Mutating a minibinder against a Paenibacillus DUF1036 protein

The target was a DUF1036 domain-containing protein from Paenibacillus.

Target sequence: MGLSFRNNTSLTVYVAFAYYSSASCNQGSNPLIPWPSWYEAVGWYTINPGQTVEVLSGAVNNREIYYYAESTDRSLVWSGVNYLTLPQNAFKLCGGAGYCDAPLCRRLGLRKISIGNFRNYTVNIVSSNTQSQSKFLNVNTAVPGKNKNVGRSTSPIKGLRVVRPAAGRKSISKR

Starting binder sequence: GLKEILERLKEILEKSETREEFRRELIKVMEEHDPSNMSPEELFKYISMFQTVQFLFGEKLREEERRKKLQ

Co-folded model of the target and the binder:
Amino acid sequence: MGLSFRNNTSLTVYVAFAYYSSASCNQGSNPLIPWPSWYEAVGWYTINPGQTVEVLSGAVNNREIYYYAESTDRSLVWSGVNYLTLPQNAFKLCGGAGYCDAPLCRRLGLRKISIGNFRNYTVNIVSSNTQSQSKFLNVNTAVPGKNKNVGRSTSPIKGLRVVRPAAGRKSISKR
Amino acid sequence: GLKEILERLKEILEKSETREEFRRELIKVMEEHDPSNMSPEELFKYISMFQTVQFLFGEKLREEERRKKLQ
């Protein structure tokens, strides 16, 4: 059981995601946000063509998840309108934790997924709207954005460290 | 609510001329609008709004610095 990303493209894809995590994000020491921030953002998972990576373990029903993805050459972008400022390098941080400037961070639009009643959930990353059409309700087919995100991304920063695919994160605390 | 917070943040972004002034005004908003009782969805939007305004203020300061160097 868990949340997974599957790369059903011919490109290597970087993925970042964010979710509510009251137990793992208690950073009240930030002077601009004096109380704990309960959202955690994690990236960058590197997902090779055909690979599936579990990023959260355990039941994920009734969760809302935000994600952003781009191919390593940025020719394809999976973006939305839910903005966060995320580091270029590998990261694990709480929402509202600190200020981060360009070029070390980018302001990225994330896609929102409401998982609903499914204890297992998969985001199936595809390269076009004609490539893969899942009929499973616990699978979200992620088609690249047609907006200007591809053209608005800065050139890749040389030396960008990528996160090796990790075992799924532990389930969010029930506190 | 969140719409009120957003409008306050936009005003702060436009009016603030120094990082210290900007920081003071942001803290006032946080003190008046405690996020501890927000739903997860509301909390995401709250965080997103503050991060966005902070990023845009950084851009504003960098642009002002660039403009001074061209004089």

All structures and binding outcomes described here were computed rather than measured.

1. The first design put P40W into helix 3 of the binder, and predicted affinity was lower than for the starting sequence. The proline had rested against the target's Y20, with its backbone hydrogen-bonded to the target's Y39. The tryptophan variant could not be placed reliably, so its contacts are unknown, though the large ring may have been hard to accommodate. The starting binder remained the running best.

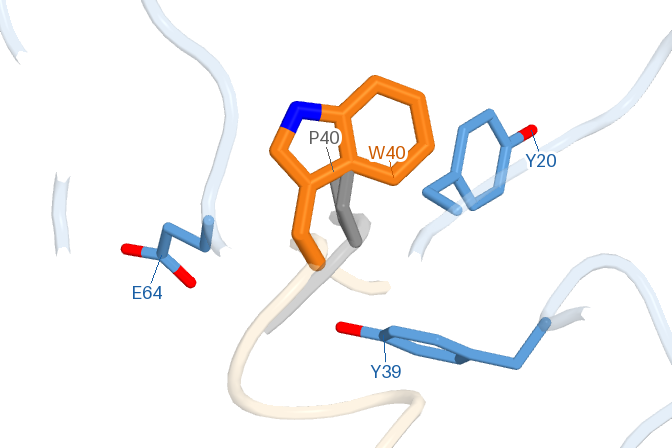
P40W beside target residues Y20, Y39 and E64, with the old side chain in gray, the new one in orange and the target's residues in blue. Here and below, any dashes link polar atoms that lie close in one sampled model; the text follows the consensus of the predictions, so the two can differ.

2. One position along, E41K left predicted affinity about the same. The glutamate had sat between opposite charges on the target, forming a salt bridge with K112 while lying close to the negatively charged E64. Lysine only grazed the target's Y39. Giving up an attraction and a repulsion together may have roughly balanced out, and the mutation was not kept.

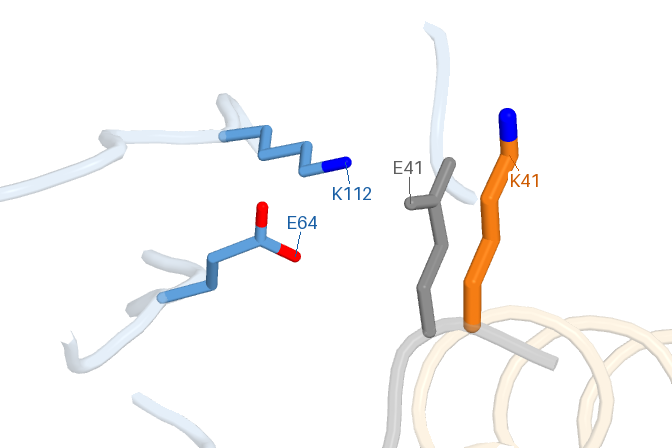
E41K with the target's E64 and K112.

3. With E41L at the same site, predicted affinity was again essentially unchanged. Leucine removed both charge interactions and made only glancing contact with the target's Y66 and K112. Since negative, positive and nonpolar side chains all fared alike, this position seemed to contribute little overall. E41 stayed.

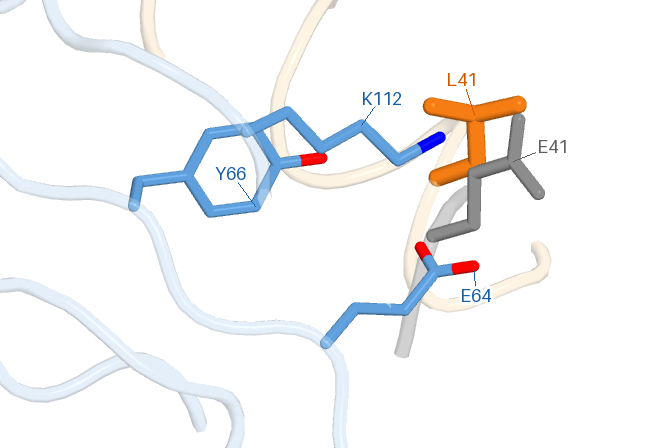
E41L near target residues E64, Y66 and K112.

4. In helix 2, R19V made no appreciable difference to predicted affinity. The arginine had only brushed the target's Y99, and the shorter valine had no lasting contact with the target. There was apparently little to lose here, and the running best kept its arginine.

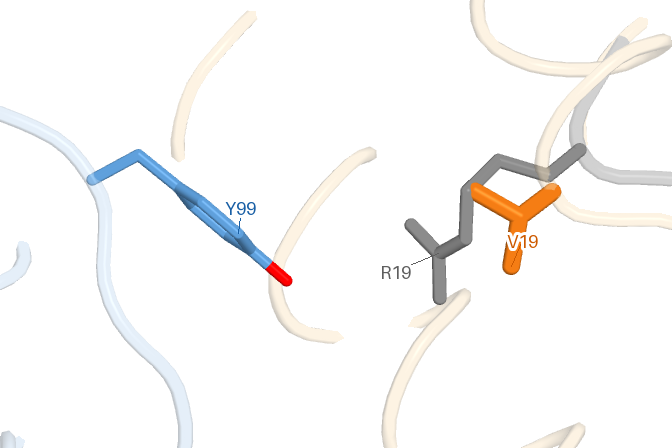
R19V alongside the target's Y99.

5. Back in helix 3, F44H gave a much lower predicted affinity. The phenylalanine had nestled among the target's Y39, Y66, N82 and L84, a largely aromatic and hydrophobic patch. With histidine, no dependable binding arrangement emerged. Its smaller, more polar ring was probably a poor substitute, since burying its nitrogens is costly without hydrogen-bond partners. F44 was retained.

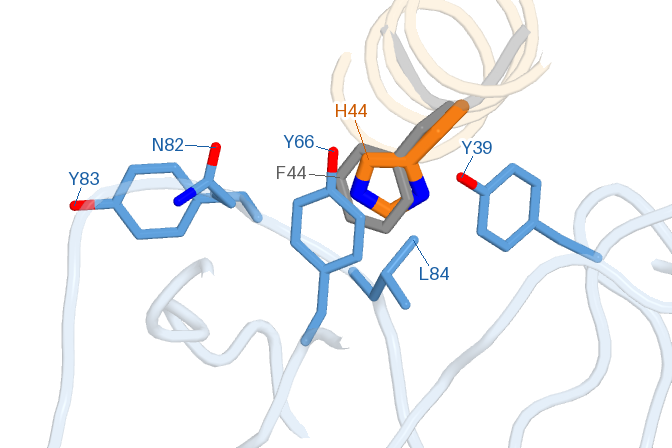
F44H overlaid on the earlier design's pose, among target residues Y39, Y66, N82, Y83 and L84.

6. Predicted affinity held about level with E31V, in helix 2. Glutamate and valine each just skimmed the target's W35, so the more hydrophobic side chain found no real packing. Elsewhere, the binder's E41 no longer sat close to the target's E64, without evident benefit. The mutation was set aside.

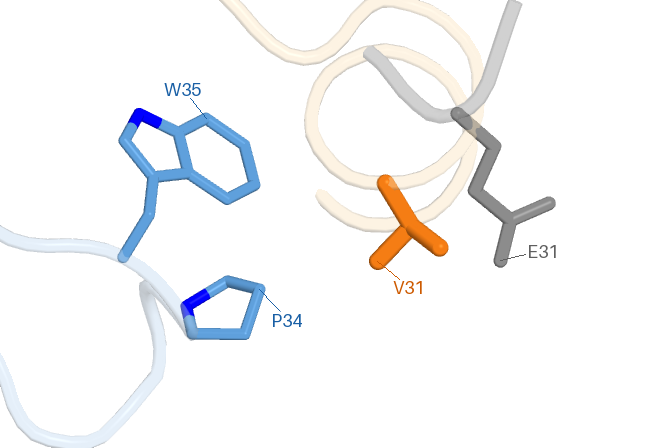
E31V next to the target's P34 and W35.

7. The next design carried P40F, and its predicted affinity was lower than that of the running best. Proline had contacted the target's Y20 and Y39, but the phenylalanine variant's position on the target was too uncertain to interpret. Nearby tyrosines were apparently not enough to make an aromatic ring useful here, and the proline stayed.

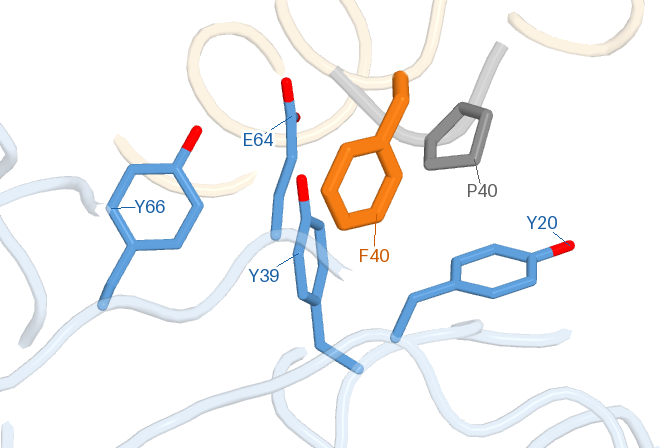
P40F with target residues Y20, Y39, E64 and Y66.

8. P40M also lowered predicted affinity. Methionine preserved both the packing against the target's Y20 and the backbone hydrogen bond to its Y39, although the binder's M30 lost contact with the target's I33. The local contacts therefore do not explain the drop. With all three replacements rejected, one plausible reading is that proline's compact ring and restricted backbone helped shape this end of helix 3.

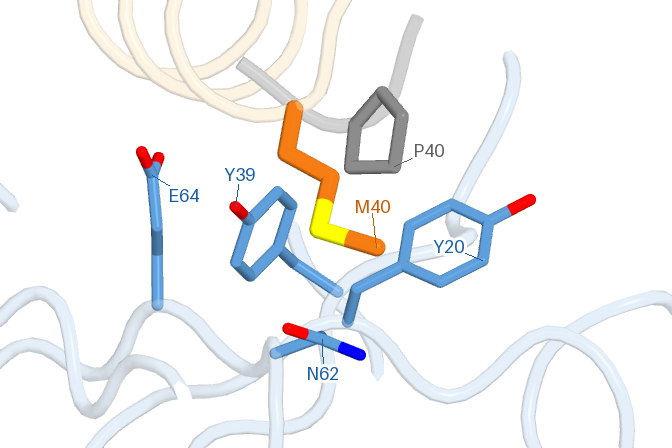
P40M beside the target's Y20, Y39, N62 and E64.

9. Farther along helix 3, Q51S raised predicted affinity. Glutamine had made a hydrogen bond to the backbone of the target's T85. Serine did so too, while adding hydrogen bonds involving the T85 side chain and its own backbone, and it packed against the target's L84. The binder's F55 also gained contact with the target's R106, while the binder's Q54 stopped packing against the target's Y99. A short polar side chain probably let the helix fit more closely. This design became the running best.

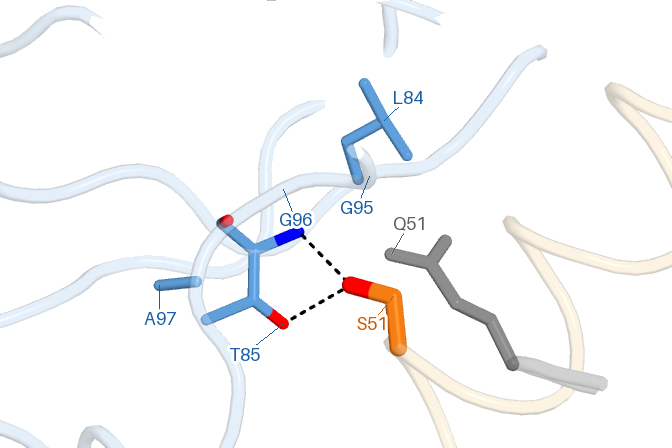
Q51S among target residues L84, T85, G95, G96 and A97.

10. Adding T52S on top of Q51S gave a higher predicted affinity again. Threonine and serine both hydrogen-bonded to the target's R107 and lay against it, so the direct contacts offer no clear explanation. Elsewhere, the binder's F55 picked up the target's D101, and the binder's L43 lost the target's Y20. Removing threonine's methyl group may have allowed a small adjustment of the helix. Q51S/T52S was carried forward.

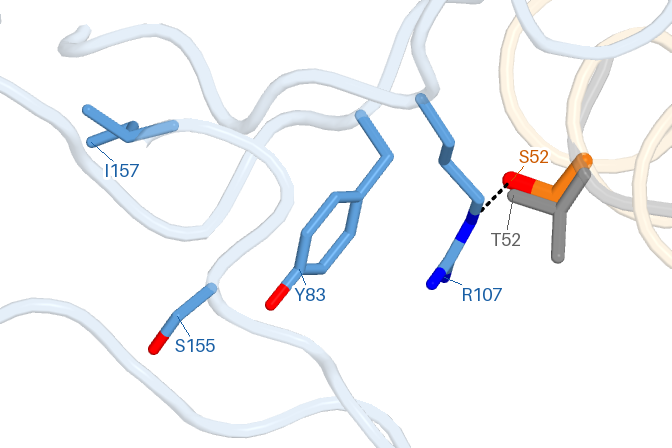
T52S with the target's Y83, R107, S155 and I157.

11. On that background, I47R in helix 3 sent predicted affinity far lower. Isoleucine had fitted against the target's S37, Y39 and G95, whereas arginine held on to G95 alone. The binder's S51 also lost its packing with the target's L84, and the binder's Q54 lost a hydrogen bond to the backbone of the target's Y99. A new contact between binder F55 and target C105 did not compensate. A long, charged side chain probably suited this snug site poorly, and I47 stayed.

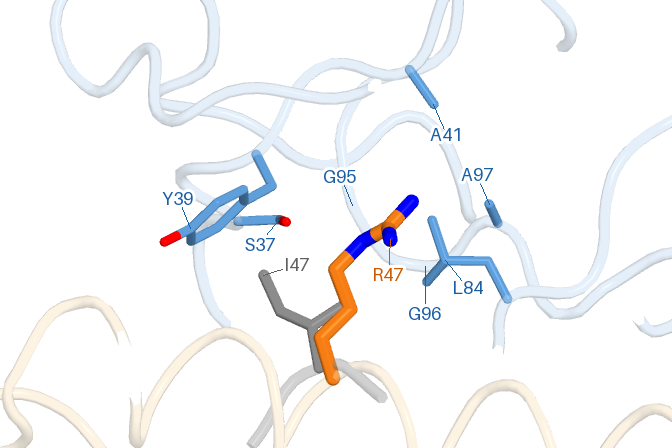
I47R surrounded by target residues including S37, Y39, L84 and G95.

12. Predicted affinity was higher with Q54A, also in helix 3. Alanine gave up glutamine's hydrogen bond to the backbone of the target's Y99 and instead tucked against the target's W35 and Y99. Helix 2 changed its contacts too: binder residues L26, I27 and M30 gained the target's Y99, P34 and P36, respectively, though M30 lost the target's I33. A small nonpolar side chain may have let these target loops settle against both helices, and alanine also favors helical structure. The running best was now Q51S/T52S/Q54A.

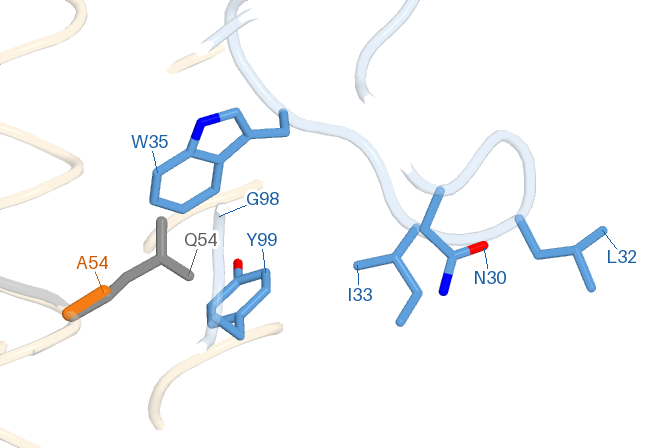
Q54A near target residues including I33, W35, G98 and Y99.

13. The helix 3 mutation L56I produced about the same predicted affinity as the running best. Neither leucine nor isoleucine made persistent contact with the target, so this conservative swap probably had little bearing on the interface. It was not adopted.

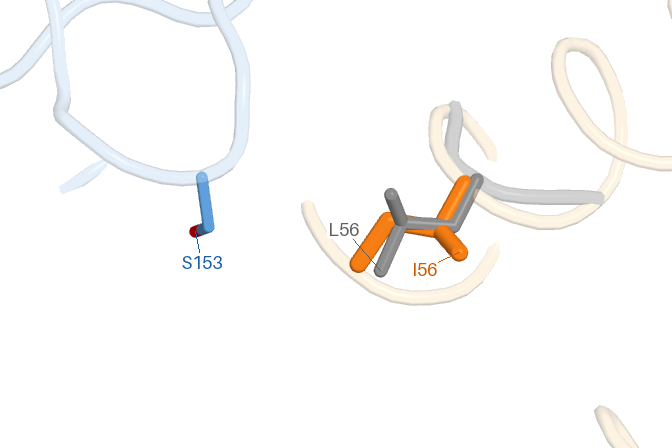
L56I with the target's S153.

14. When L43W was introduced in helix 3, predicted affinity came out much lower. Leucine had leaned on the target's W38, while tryptophan spread across its W35, P36, S37, W38 and Y39. In helix 2, the binder's R19 gained a hydrogen bond to target Y99, and the binder's M30 reached target L32 and I33. However, binder R23 and L26 lost their packing against Y99, and binder I27 lost target P34. The bulky ring may have won its extra contacts by disturbing the wider fit. L43 was kept.

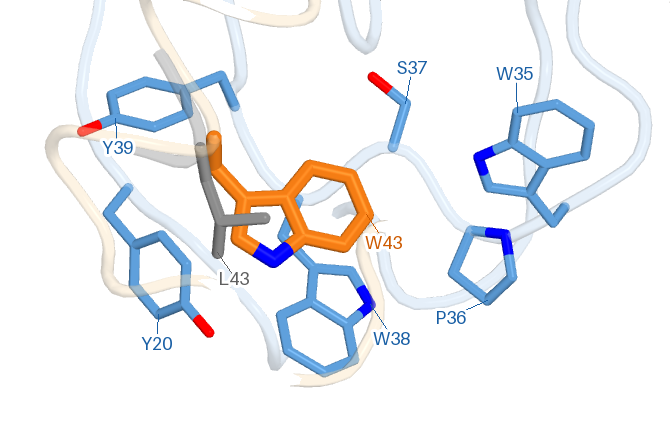
L43W beside the target's Y20 and the stretch from W35 to Y39.

15. S51L left predicted affinity far below that of the running best. Serine had combined packing against the target's L84 with hydrogen bonds to its T85, and the leucine variant yielded no trustworthy placement for comparison. Leucine is bulkier and its side chain cannot form hydrogen bonds. Together with the earlier glutamine result, this suggested that both small size and polarity mattered here, and S51 remained.

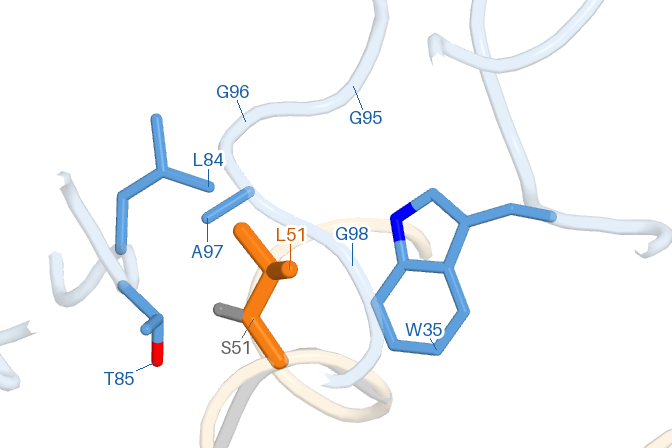
S51L overlaid on the earlier design's pose, with target residues including W35, L84, T85 and G95.

16. In helix 2, L26K resulted in lower predicted affinity. Leucine had packed against the target's Y99, and lysine hydrogen-bonded to it instead. Binder residues F22, I27 and M30 lost contact with the target's Y99, P34 and P36, respectively, while binder I27, P35 and L43 gained the target's L32, W35 and Y20. Nonpolar packing around the Y99 ring was probably worth more than the new polar bond, and the mutation was dropped.

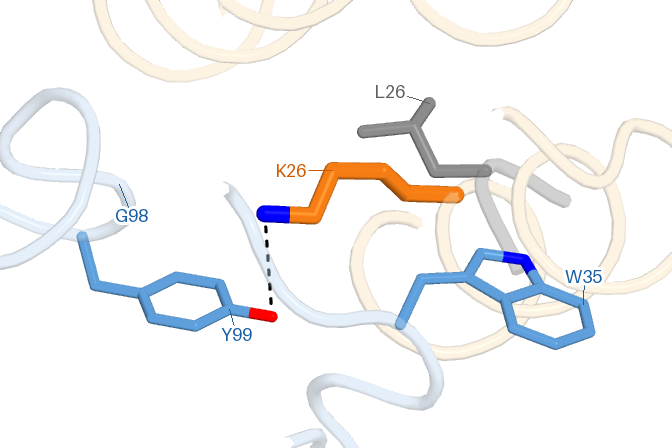
L26K with target residues W35, G98 and Y99.

The best design overall was design 12, carrying Q51S/T52S/Q54A. Its predicted affinity was much higher than that of the starting binder, and its interface was modelled with confidence.

Final binder sequence: GLKEILERLKEILEKSETREEFRRELIKVMEEHDPSNMSPEELFKYISMFSSVAFLFGEKLREEERRKKLQ

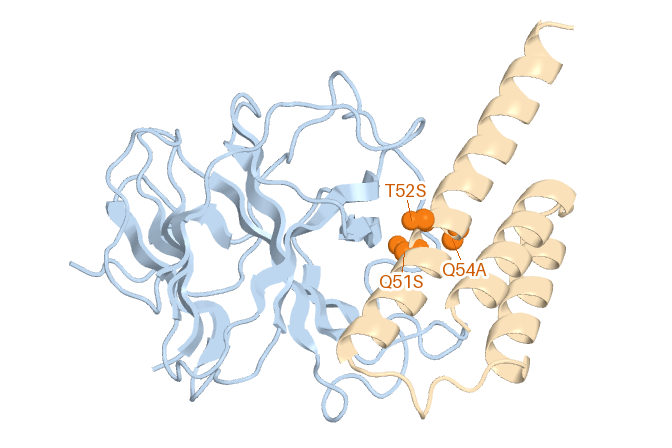
The whole final complex, with the target in pale blue, the binder in pale orange and the side chains changed by Q51S/T52S/Q54A as orange spheres.

Against this target, the predictions favor an interface carried mainly by binder helix 3. Its early part calls for well-fitted nonpolar side chains: proline at 40 against the target's Y20, leucine at 43 against its W38, phenylalanine at 44 against its Y39 and Y66, and isoleucine at 47 against its Y39 and G95. Farther along, small residues are preferred: serine at 51 to hydrogen-bond with the target's T85, serine at 52 against its R107, and alanine at 54 against its W35 and Y99.

Binder helix 2 supports this with leucine at 26 on the target's Y99, and with I27 and M30 on the target's loop from P34 to P36. These last two binder residues, like Y46, S48, F50 and F55, made contacts in the final model but were never varied, so their preferences remain untested.

The predictions argue against replacing the binder's P40, adding bulk at 43 or 51, or putting histidine at 44 or a positive charge at 26 or 47. The mutations tried at 19, 31, 41 and 56 made little difference. Overall, the models favor preserving the hydrophobic anchors and trimming side chains where helix 3 meets the target's T85, R107 and Y99.